User: The target is a GNAT family protein with this sequence: MNAAEPTVALRPVERTDLAFLRELSNEPFVRDHVVGWDWPLSLAGQEAWYETTLRDSATRRFIVETAAGQPIGMTGLWDMNWRDRTALTALKLGGAEDVRGRGYGTSAIRAVMDFAFLDAGLNKLYSTILADNDASRAAYVRKCGWTEEGVLREHVWRHGRYVDLIQIGMLRSDFDALRAREDSRA

The starting minibinder is: SWRYEYDGNPRQLLLVEMARLYRETPNDAAGADELRARFDRVLRERVPDGPERERMLAAVRAFLAEQRAKGGVDRQDWLAFARDFEREFLDAN

Computed backbone of the complex, before any changes:
């Protein structure tokens, strides 16, 4: 039963969110577990990063908020390919105790899936996660129905060692099947 | 502006409605008065009569009276109040 998962909202990233994103990007948990997302070091670089969103039709960046409107993370769609109807997605979620372990990650992933498949008309979402990131594997694969599609061996350097990178994917047909099962469990 | 809500835990639907009313109501002293009336109505419509509803009503009224005195509802104060309200009244754990 999906009744335990919290409400989240997605909204576009605004310039006023840059301070929040700076704090989020500096959190050790986020730095240690997010792959391929480098937050610019300088304030000028962060401003340019924001400006890119305004001009890039292949990218959608969303703030994840709680029901009350508290910013807790960032997600989005990157490298959208409209011909093939695919996009890369990723999630950065804050490490505060009132956020971690409460299902916000699962809800944020589901929100992006809803947008991607129902509004944007995509066929496939894909991402990568560190092989030792058990929380992300649980959220994407076990709870949200994503498929592990491959392993990039020793693909990233973290904490003095190389770590495998797991490739994951979610098809529109997987999404439809997940929703059909949820509807029938009542 | 564009916003997508993923509706999860039904216990949070009350807070979702209150947050929507907060966003839609002008943020000044008159708006705080209007928001008080709107929150009062929502609680009476959605929460069964009883001691818990009275505690919810008391919490909302105290918060909005304090905020009205400041000239409107401060966003950080709203977020803190909403967190406390959820924890006290809506948290299933």
């Amino acid at each position: 039963m999906n009744a335990a998962e919290p409400t989240v909202a997605l909204r576009p990233v605004e310039r006023t969110d840059l301070a929040f994103l700076r704090e989020l990007s500096n959190e050790p948990f986020v730095r240690d577990h997010v792959v391929g997302w480098d937050w610019p070091l300088s304030l000028a670089g962060q401003e340019a990063w924001y400006e890119t969103t305004l001009r890039d039709s292949a990218t959608r960046r969303f703030i994840v908020e709680t029901a009350a409107g508290q910013p807790i993370g960032m997600t989005g769609l990157w490298d959208m390919n409209w011909r093939d109807r695919t996009a890369l997605t990723a999630l950065k979620l804050g490490g505060a105790e009132d956020v971690r372990g409460r299902g916000y990650g699962t809800s944020a992933i589901r929100a992006v899936m809803d947008f991607a498949f129902l509004d944007a008309g995509l066929n496939k979402l894909y991402s990568t996660i560190l092989a030792d990131n058990d929380a992300s594997r649980a959220a994407y694969v076990r709870k949200c129905g994503w498929t592990e599609e491959g392993v990039l061996r020793e693909h990233v350097w973290r904490h003095g060692r190389y770590v495998d990178l797991i490739q994951i994917g979610m098809l529109r047909s997987d999404f439809d099947a997940l929703r059909a099962r949820e509807d029938s469990r009542a | 502006s564009w916003r997508y809500e993923y509706d999860g835990n039904p216990r949070q639907l009350l807070l979702v409605e209150m947050a929507r009313l907060y966003r839609e109501t002008p943020n000044d002293a008159a708006g705080a008065d209007e928001l008080r009336a709107r929150f009062d109505r929502v609680l009476r419509e959605r929460v069964p009569d009883g001691p818990e509803r009275e505690r919810m009503l008391a919490a909302v009224r105290a918060f909005l009276a304090e905020q009205r005195a400041k000239g409107g509802v401060d966003r950080q104060d709203w977020l803190a109040f909403a967190r406390d309200f959820e924890r006290e009244f809506l948290d299933a754990n």

Every structure and effect on binding described here comes from computation, not experiment.

The first variant is L79->Y, in binder helix 4, where leucine rests against target loop residues A68, G69 and Q70. Is it predicted to be a weaker binder?

Advisor: Not weaker; it is predicted to be stronger, and becomes the running best. Y79 lies along target G69, Q70 and P71 and hydrogen-bonds to the G69 backbone. Its broad ring and hydroxyl probably suit this loop well enough to outweigh binder R75 losing its bonds to target E65 and G69.

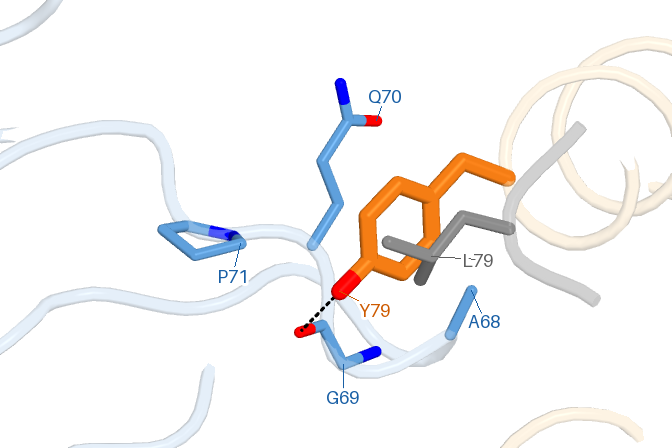
L79->Y, with the old side chain in gray, the new one in orange, and target A68, G69, Q70 and P71 in blue. The close-ups each come from a single predicted structure, whose polar contacts are dashed; the text goes by what most predictions agree on, which may be fewer bonds.

User: Next is W2->Y + Q12->L. Binder loop residue W2 touches target L10, R11, P12, F62 and F115, while Q12, in helix 1, meets target P6 and hydrogen-bonds to T7. Does predicted binding improve on the running best?

Advisor: No, it declines sharply, and no reliable bound arrangement emerges. A smaller ring may cover the largely nonpolar patch less well, and leucine cannot make glutamine's side-chain hydrogen bonds, but the two effects cannot be separated.

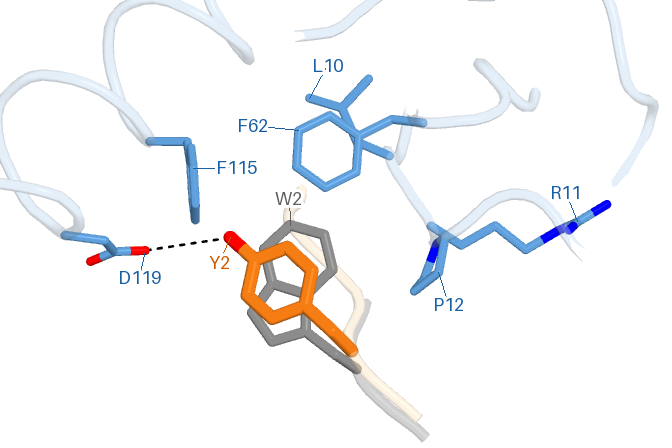
W2->Y beside target L10, R11, P12, F62 and F115.

User: In A19->S + Y79->G + R83->V, binder A19 in helix 1 touches target A68. In helix 4, Y79 lies along target G69 to P71, and R83 forms a salt bridge with target D98. Is this variant expected to keep, gain or lose binding?

Advisor: It is likely to lose a great deal, and its position on the target is uncertain. Glycine removes the ring and may loosen the helix, while valine cannot form the salt bridge. Any of the three replacements could contribute.

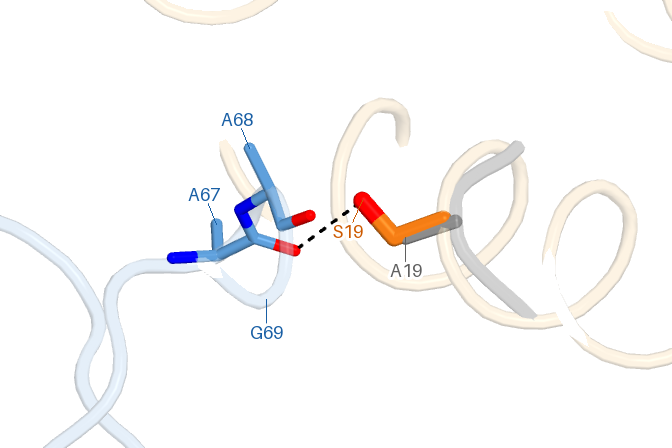
A19->S beside target A67, A68 and G69.

User: Does W2->V + L15->I + Y79->L weaken predicted binding? Binder W2 covers the patch around target F62 and F115, L15 in helix 1 touches target A67, and Y79 bonds to target G69.

Advisor: Yes, it is predicted to be weaker. V2 only grazes target L10 to P12, I15 touches target A67 and A68, and L79 lacks the hydrogen bond. Binder Y4 also shifts its hydrogen bond from target D114 to D119. Undoing the favorable tyrosine at 79 probably explains at least part of the loss.

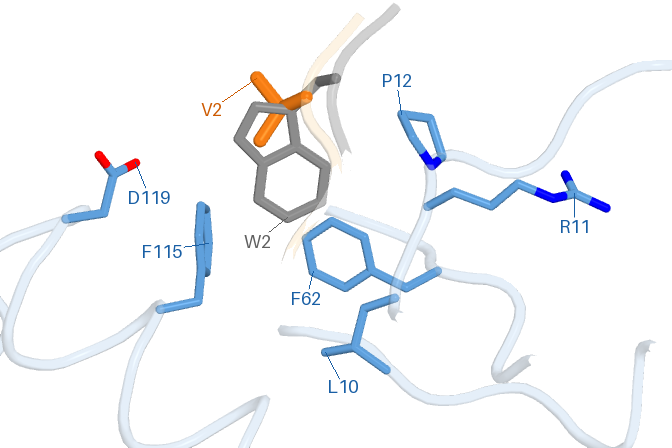
W2->V beside target L10, R11, P12, F62 and F115.

User: Consider Y4->V + Q12->L + V16->N. Binder strand residue Y4 pairs with the backbone of target L10, touches A111 and bonds to D114. In helix 1, Q12 bonds to target T7 and V16 touches target A67. Is computed binding better?

Advisor: No, it is far worse, with no dependable model of the complex. Valine may be too short to reach the target helix, and the other replacements reverse the polarity of their sites. Q12->L has now appeared in two large losses, though never alone.

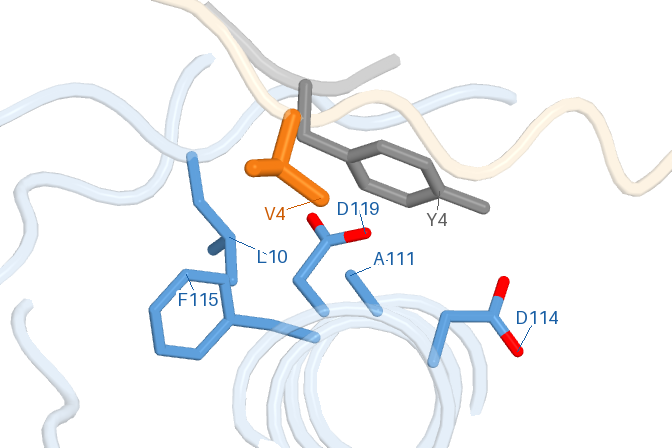
Y4->V beside target L10, A111, D114 and F115.

User: Binder W78, in helix 4, sits against target A68 and hydrogen-bonds to its backbone. Should W78->F keep, gain or lose binding?

Advisor: It is likely to lose binding. F78 hardly reaches target A68, and a new bond from binder E86 to target Y104 does not make up the difference. Phenylalanine is smaller and lacks tryptophan's ring NH, which suggests that this site wants reach and a hydrogen-bond donor.

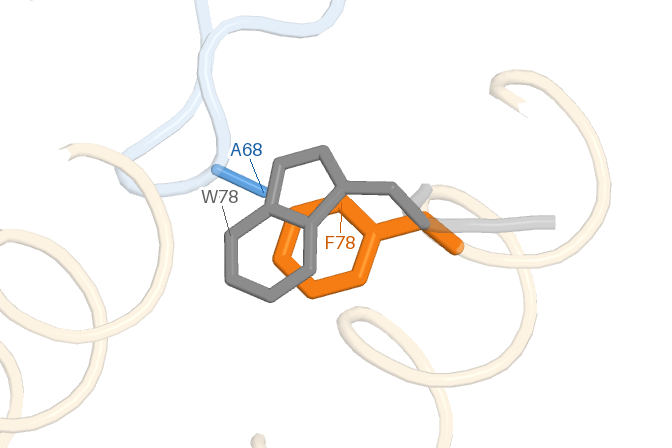
W78->F beside target A68.

User: Is Y4->M + A19->Y predicted to weaken the binder? Its Y4 spans target L10, A111 and D114, and its A19 touches target A68.

Advisor: Not weaker, just about equivalent in the prediction, so the running best stays. M4 keeps the backbone pairing with target L10 and lies against D114 and F115, while Y19 meets target A68 and G69. A long nonpolar side chain may be enough at position 4, unless Y19 is masking a loss.

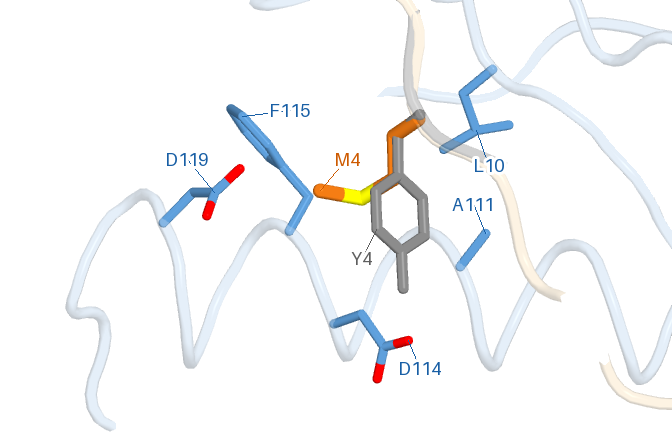
Y4->M beside target L10, A111, D114 and F115.

User: In E5->Y + D7->S, binder strand residue E5 only brushes target V8 and A9, and loop residue D7 scarcely meets target T7. Does modelled binding improve?

Advisor: Yes, modelled binding improves, and both replacements join the running best. Y5 rests on target A9, and S7 hydrogen-bonds to target T7. Binder G8 also gains a backbone bond to target E5, although binder W2 loses contact with target L10. The ring and small hydroxyl probably fit this stretch better than two carboxylates, but neither can take the credit alone.

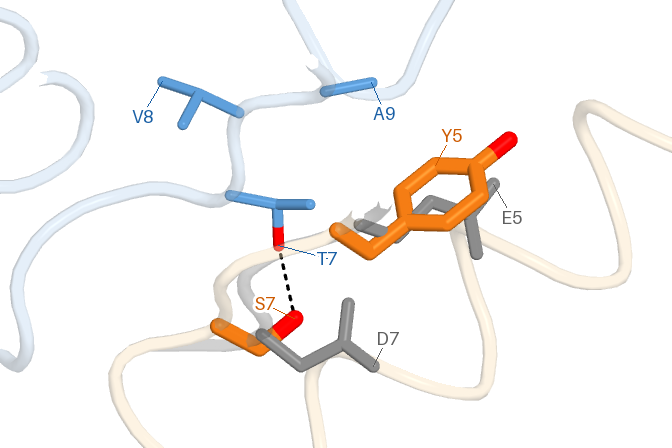
E5->Y + D7->S beside target T7, V8 and A9.

User: Binder N27 sits in a loop with no lasting target contact. Is N27->K expected to keep, gain or lose binding?

Advisor: It is likely to keep it, and is not carried forward. K27 makes no stable contact either, which probably explains the result. A hydrogen bond appears between binder R83 and target Q70 without evident benefit.

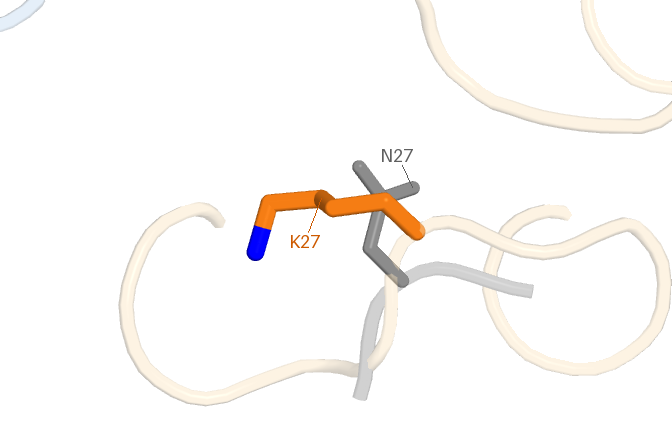
N27->K, with no target residue near enough to be drawn.

User: Binder loop residue N9 skims target A4, and Y79 lies along target G69 to P71. Does N9->L + Y79->G make a weaker binder in the prediction?

Advisor: Yes, it is predicted to be much weaker, and cannot be placed reliably. Both variants containing Y79->G fare this way, which points toward the missing ring or a less stable helix, although N9->L may contribute.

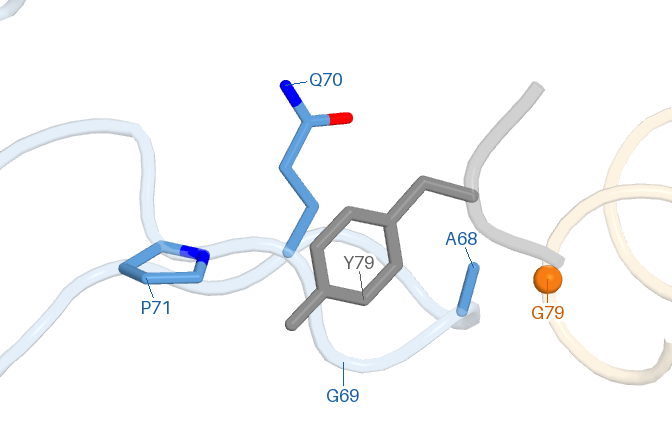
Y79->G beside target A68, G69, Q70 and P71.

User: Take Y6->I + W78->K + N93->Y. Binder strand residue Y6 pairs with the backbone of target V8 and contacts S107, R110 and A111. W78 bonds to target A68, and the binder's terminal N93 grazes target N2. Is binding expected to improve?

Advisor: No, it is expected to fall steeply, and there is no trustworthy structure to read contacts from. Removing aromatic side chains from two parts of the interface at once is a plausible cause.

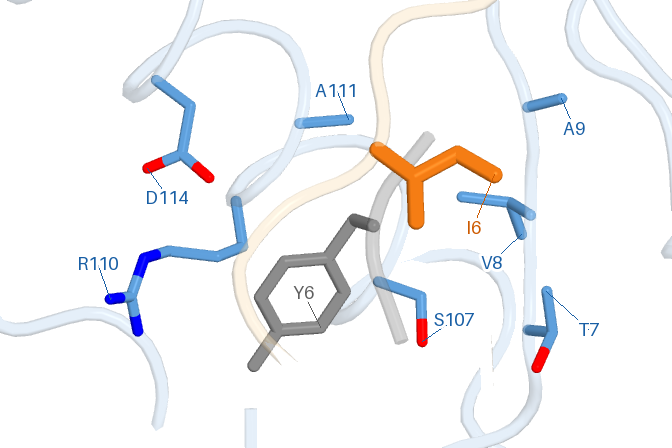
Y6->I beside target V8, S107, R110 and A111.

User: In G8->A + E34->L + D91->E, binder loop residue G8 has a backbone bond to target E5. E34 in helix 2 and D91 in the tail have no persistent target contact. Should binding hold, rise or fall?

Advisor: It is likely to rise, and all three replacements enter the running best. E91 forms a backbone-to-backbone bond with target A4, and binder R83 bonds to target Q70. A8 loses glycine's bond and only brushes target A4 and E5, while L34 makes no stable contact. Securing the tail may help, but that bond does not use the glutamate side chain, so the contacts leave the cause unclear.

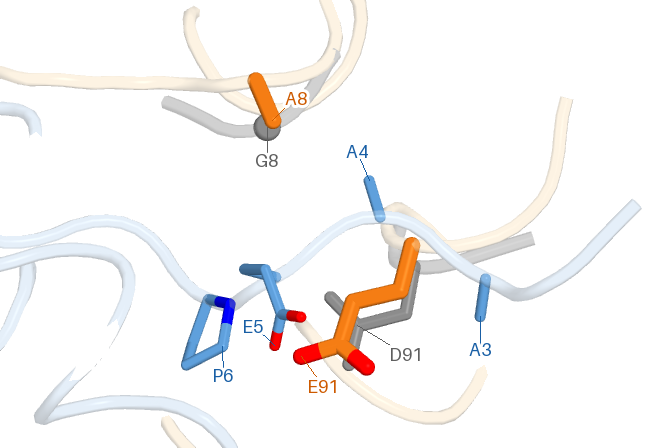
D91->E + G8->A beside target A3, A4, E5 and P6.

User: Binder A82, in helix 4, sits against target A68. Does A82->R weaken computed binding?

Advisor: Yes, computed binding is far weaker, and no convincing complex emerges. Alanine probably lets the helix lie close to the target loop, leaving too little room for a long, charged arginine.

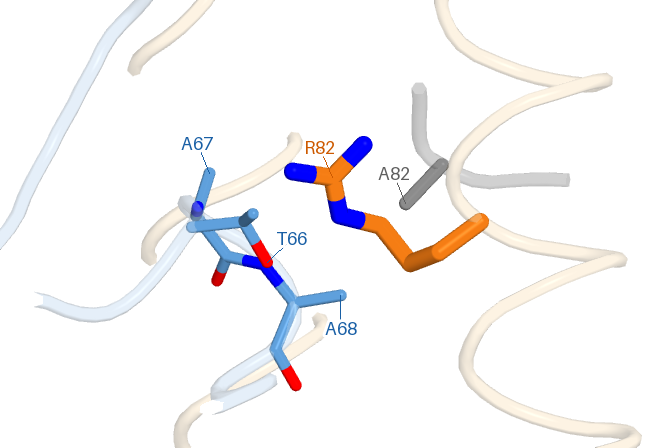
A82->R beside target T66, A67 and A68.

User: Y6->Q replaces the binder ring lying against target S107, R110 and A111. Does predicted binding improve on the running best?

Advisor: No, predicted binding declines. Q6 keeps the backbone pairing with target V8 and still touches R110 and A111, but loses S107. The bond between binder E91 and target A4 also disappears. A flat ring probably covers this helix surface better than a flexible polar chain.

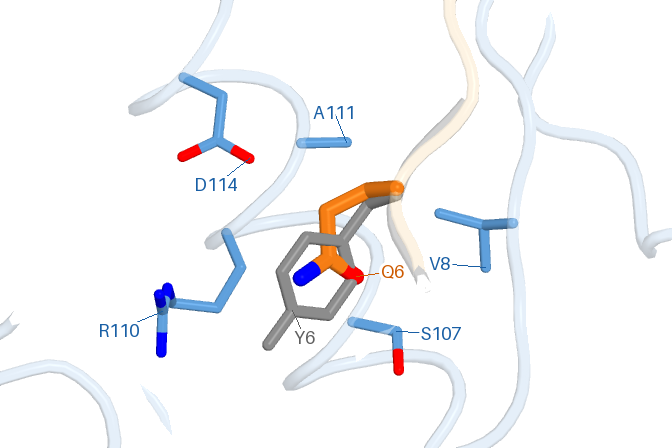
Y6->Q beside target V8, S107, R110 and A111.

User: Binder loop residue R3 touches target A9 and the like-charged R11, and forms a salt bridge with E65. Binder Q12 now bonds to the backbone of target E5. Is R3->V + Q12->M expected to keep, gain or lose binding?

Advisor: It is likely to lose heavily. V3 only skims target A9 to R11, M12 rests on target T7 without a hydrogen bond, and binder E91 loses its bond to target A4. The lost polar links probably outweigh any relief of charge repulsion, though neither replacement is tested alone.

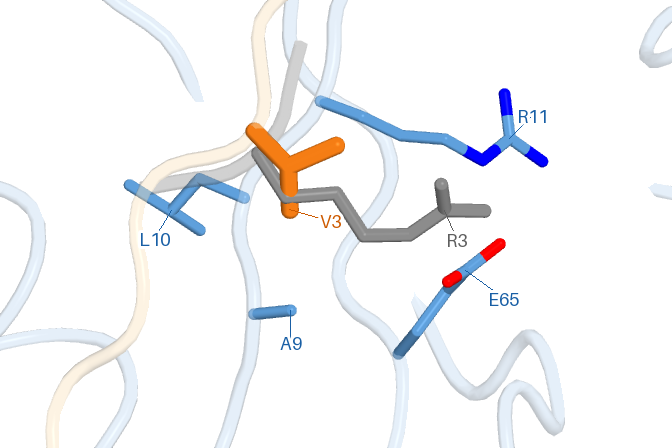
R3->V beside target A9, L10, R11 and E65.

User: Is S7->N + A19->G + W78->F predicted to be weaker? Binder S7 bonds to target T7, A19 now just brushes target A67 and A68, and W78 bonds to the A68 backbone.

Advisor: Yes, the prediction is a weaker binder. N7 hydrogen-bonds to target N2, E5 and T7, but G19 hardly meets target A68, and F78 touches it without a hydrogen bond. W78->F is unfavorable alone, so it probably contributes here, and glycine may also destabilize helix 1.

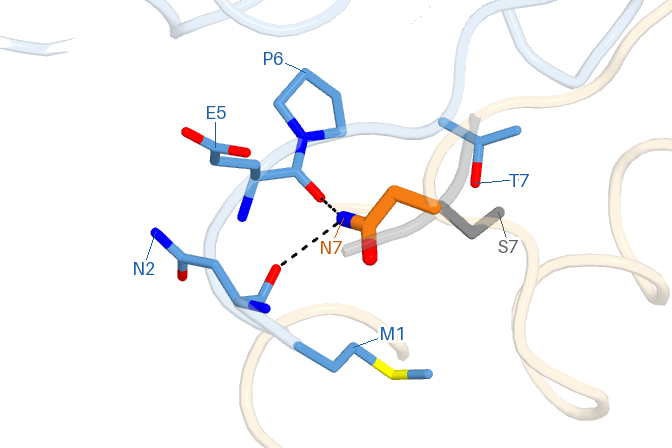
S7->N beside target N2, E5, P6 and T7.

User: In W2->V + Y6->W, binder W2 covers target R11, P12, F62 and F115, and Y6 lies against target S107, R110 and A111. Does modelled binding improve?

Advisor: No, modelled binding is on a par, and the running best stands. V2 makes only glancing contact with target L10 to P12. W6 keeps tyrosine's contacts, including the pairing with target V8, and adds target E5. The larger ring may offset a loss at position 2, or both replacements may matter little.

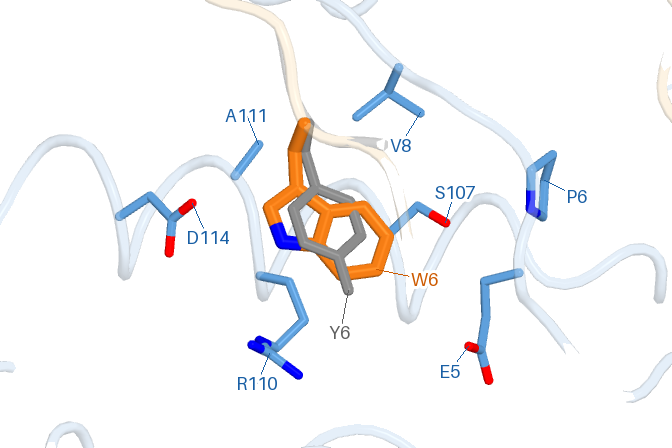
Y6->W beside target E5, V8, S107, R110 and A111.

User: Which design is best overall?

Advisor: It carries E5->Y + D7->S + G8->A + E34->L + L79->Y + D91->E. It is predicted to bind far better than the starting design, and its interface is modelled with confidence.

Its sequence is: SWRYYYSANPRQLLLVEMARLYRETPNDAAGADLLRARFDRVLRERVPDGPERERMLAAVRAFLAEQRAKGGVDRQDWYAFARDFEREFLEAN

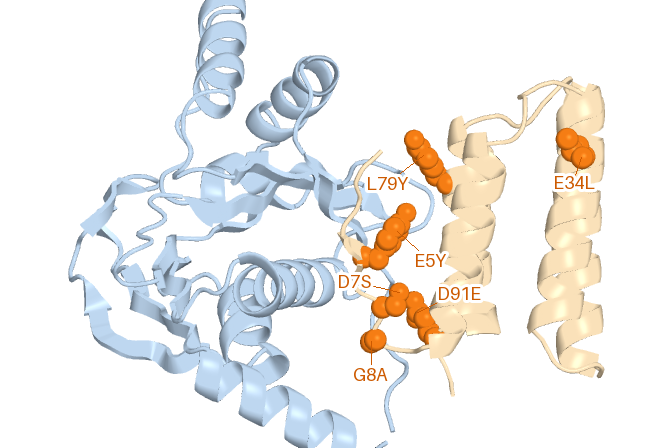
The whole final complex, with the target in pale blue, the binder in pale orange and side chains that differ from the start as orange spheres.

User: What does this target want from a binder?

Advisor: The predictions favor a binder strand that pairs with target L10 and V8 through positions 4 and 6, while large side chains reach the target helix. That means an aromatic ring at 6, and tyrosine or possibly methionine at 4. Tyrosine at 5 and serine at 7 help as a pair. Binder R3, which bridges to target E65, and the hydrogen-bonding Q12 look worth keeping, though the evidence comes from combined replacements. Binder W2 covers target F62 and F115, but valine is tolerated there alongside W6.

Against the target loop around A68, the predictions favor a helix with rings that can donate hydrogen bonds, W78 and Y79, and a small alanine at 82. In the best design, Y79 touches the loop without its earlier hydrogen bond, R83 links to target Q70 and D98, E86 bonds to target T7, and the E91 backbone holds target A4.

The clearest things to avoid in the binder are arginine at 82, phenylalanine at 78 and glutamine at 6, each of which lowers predicted binding alone. Glycine at 79 and nonpolar residues at 12 are also suspect, since every variant containing them is predicted to bind far worse.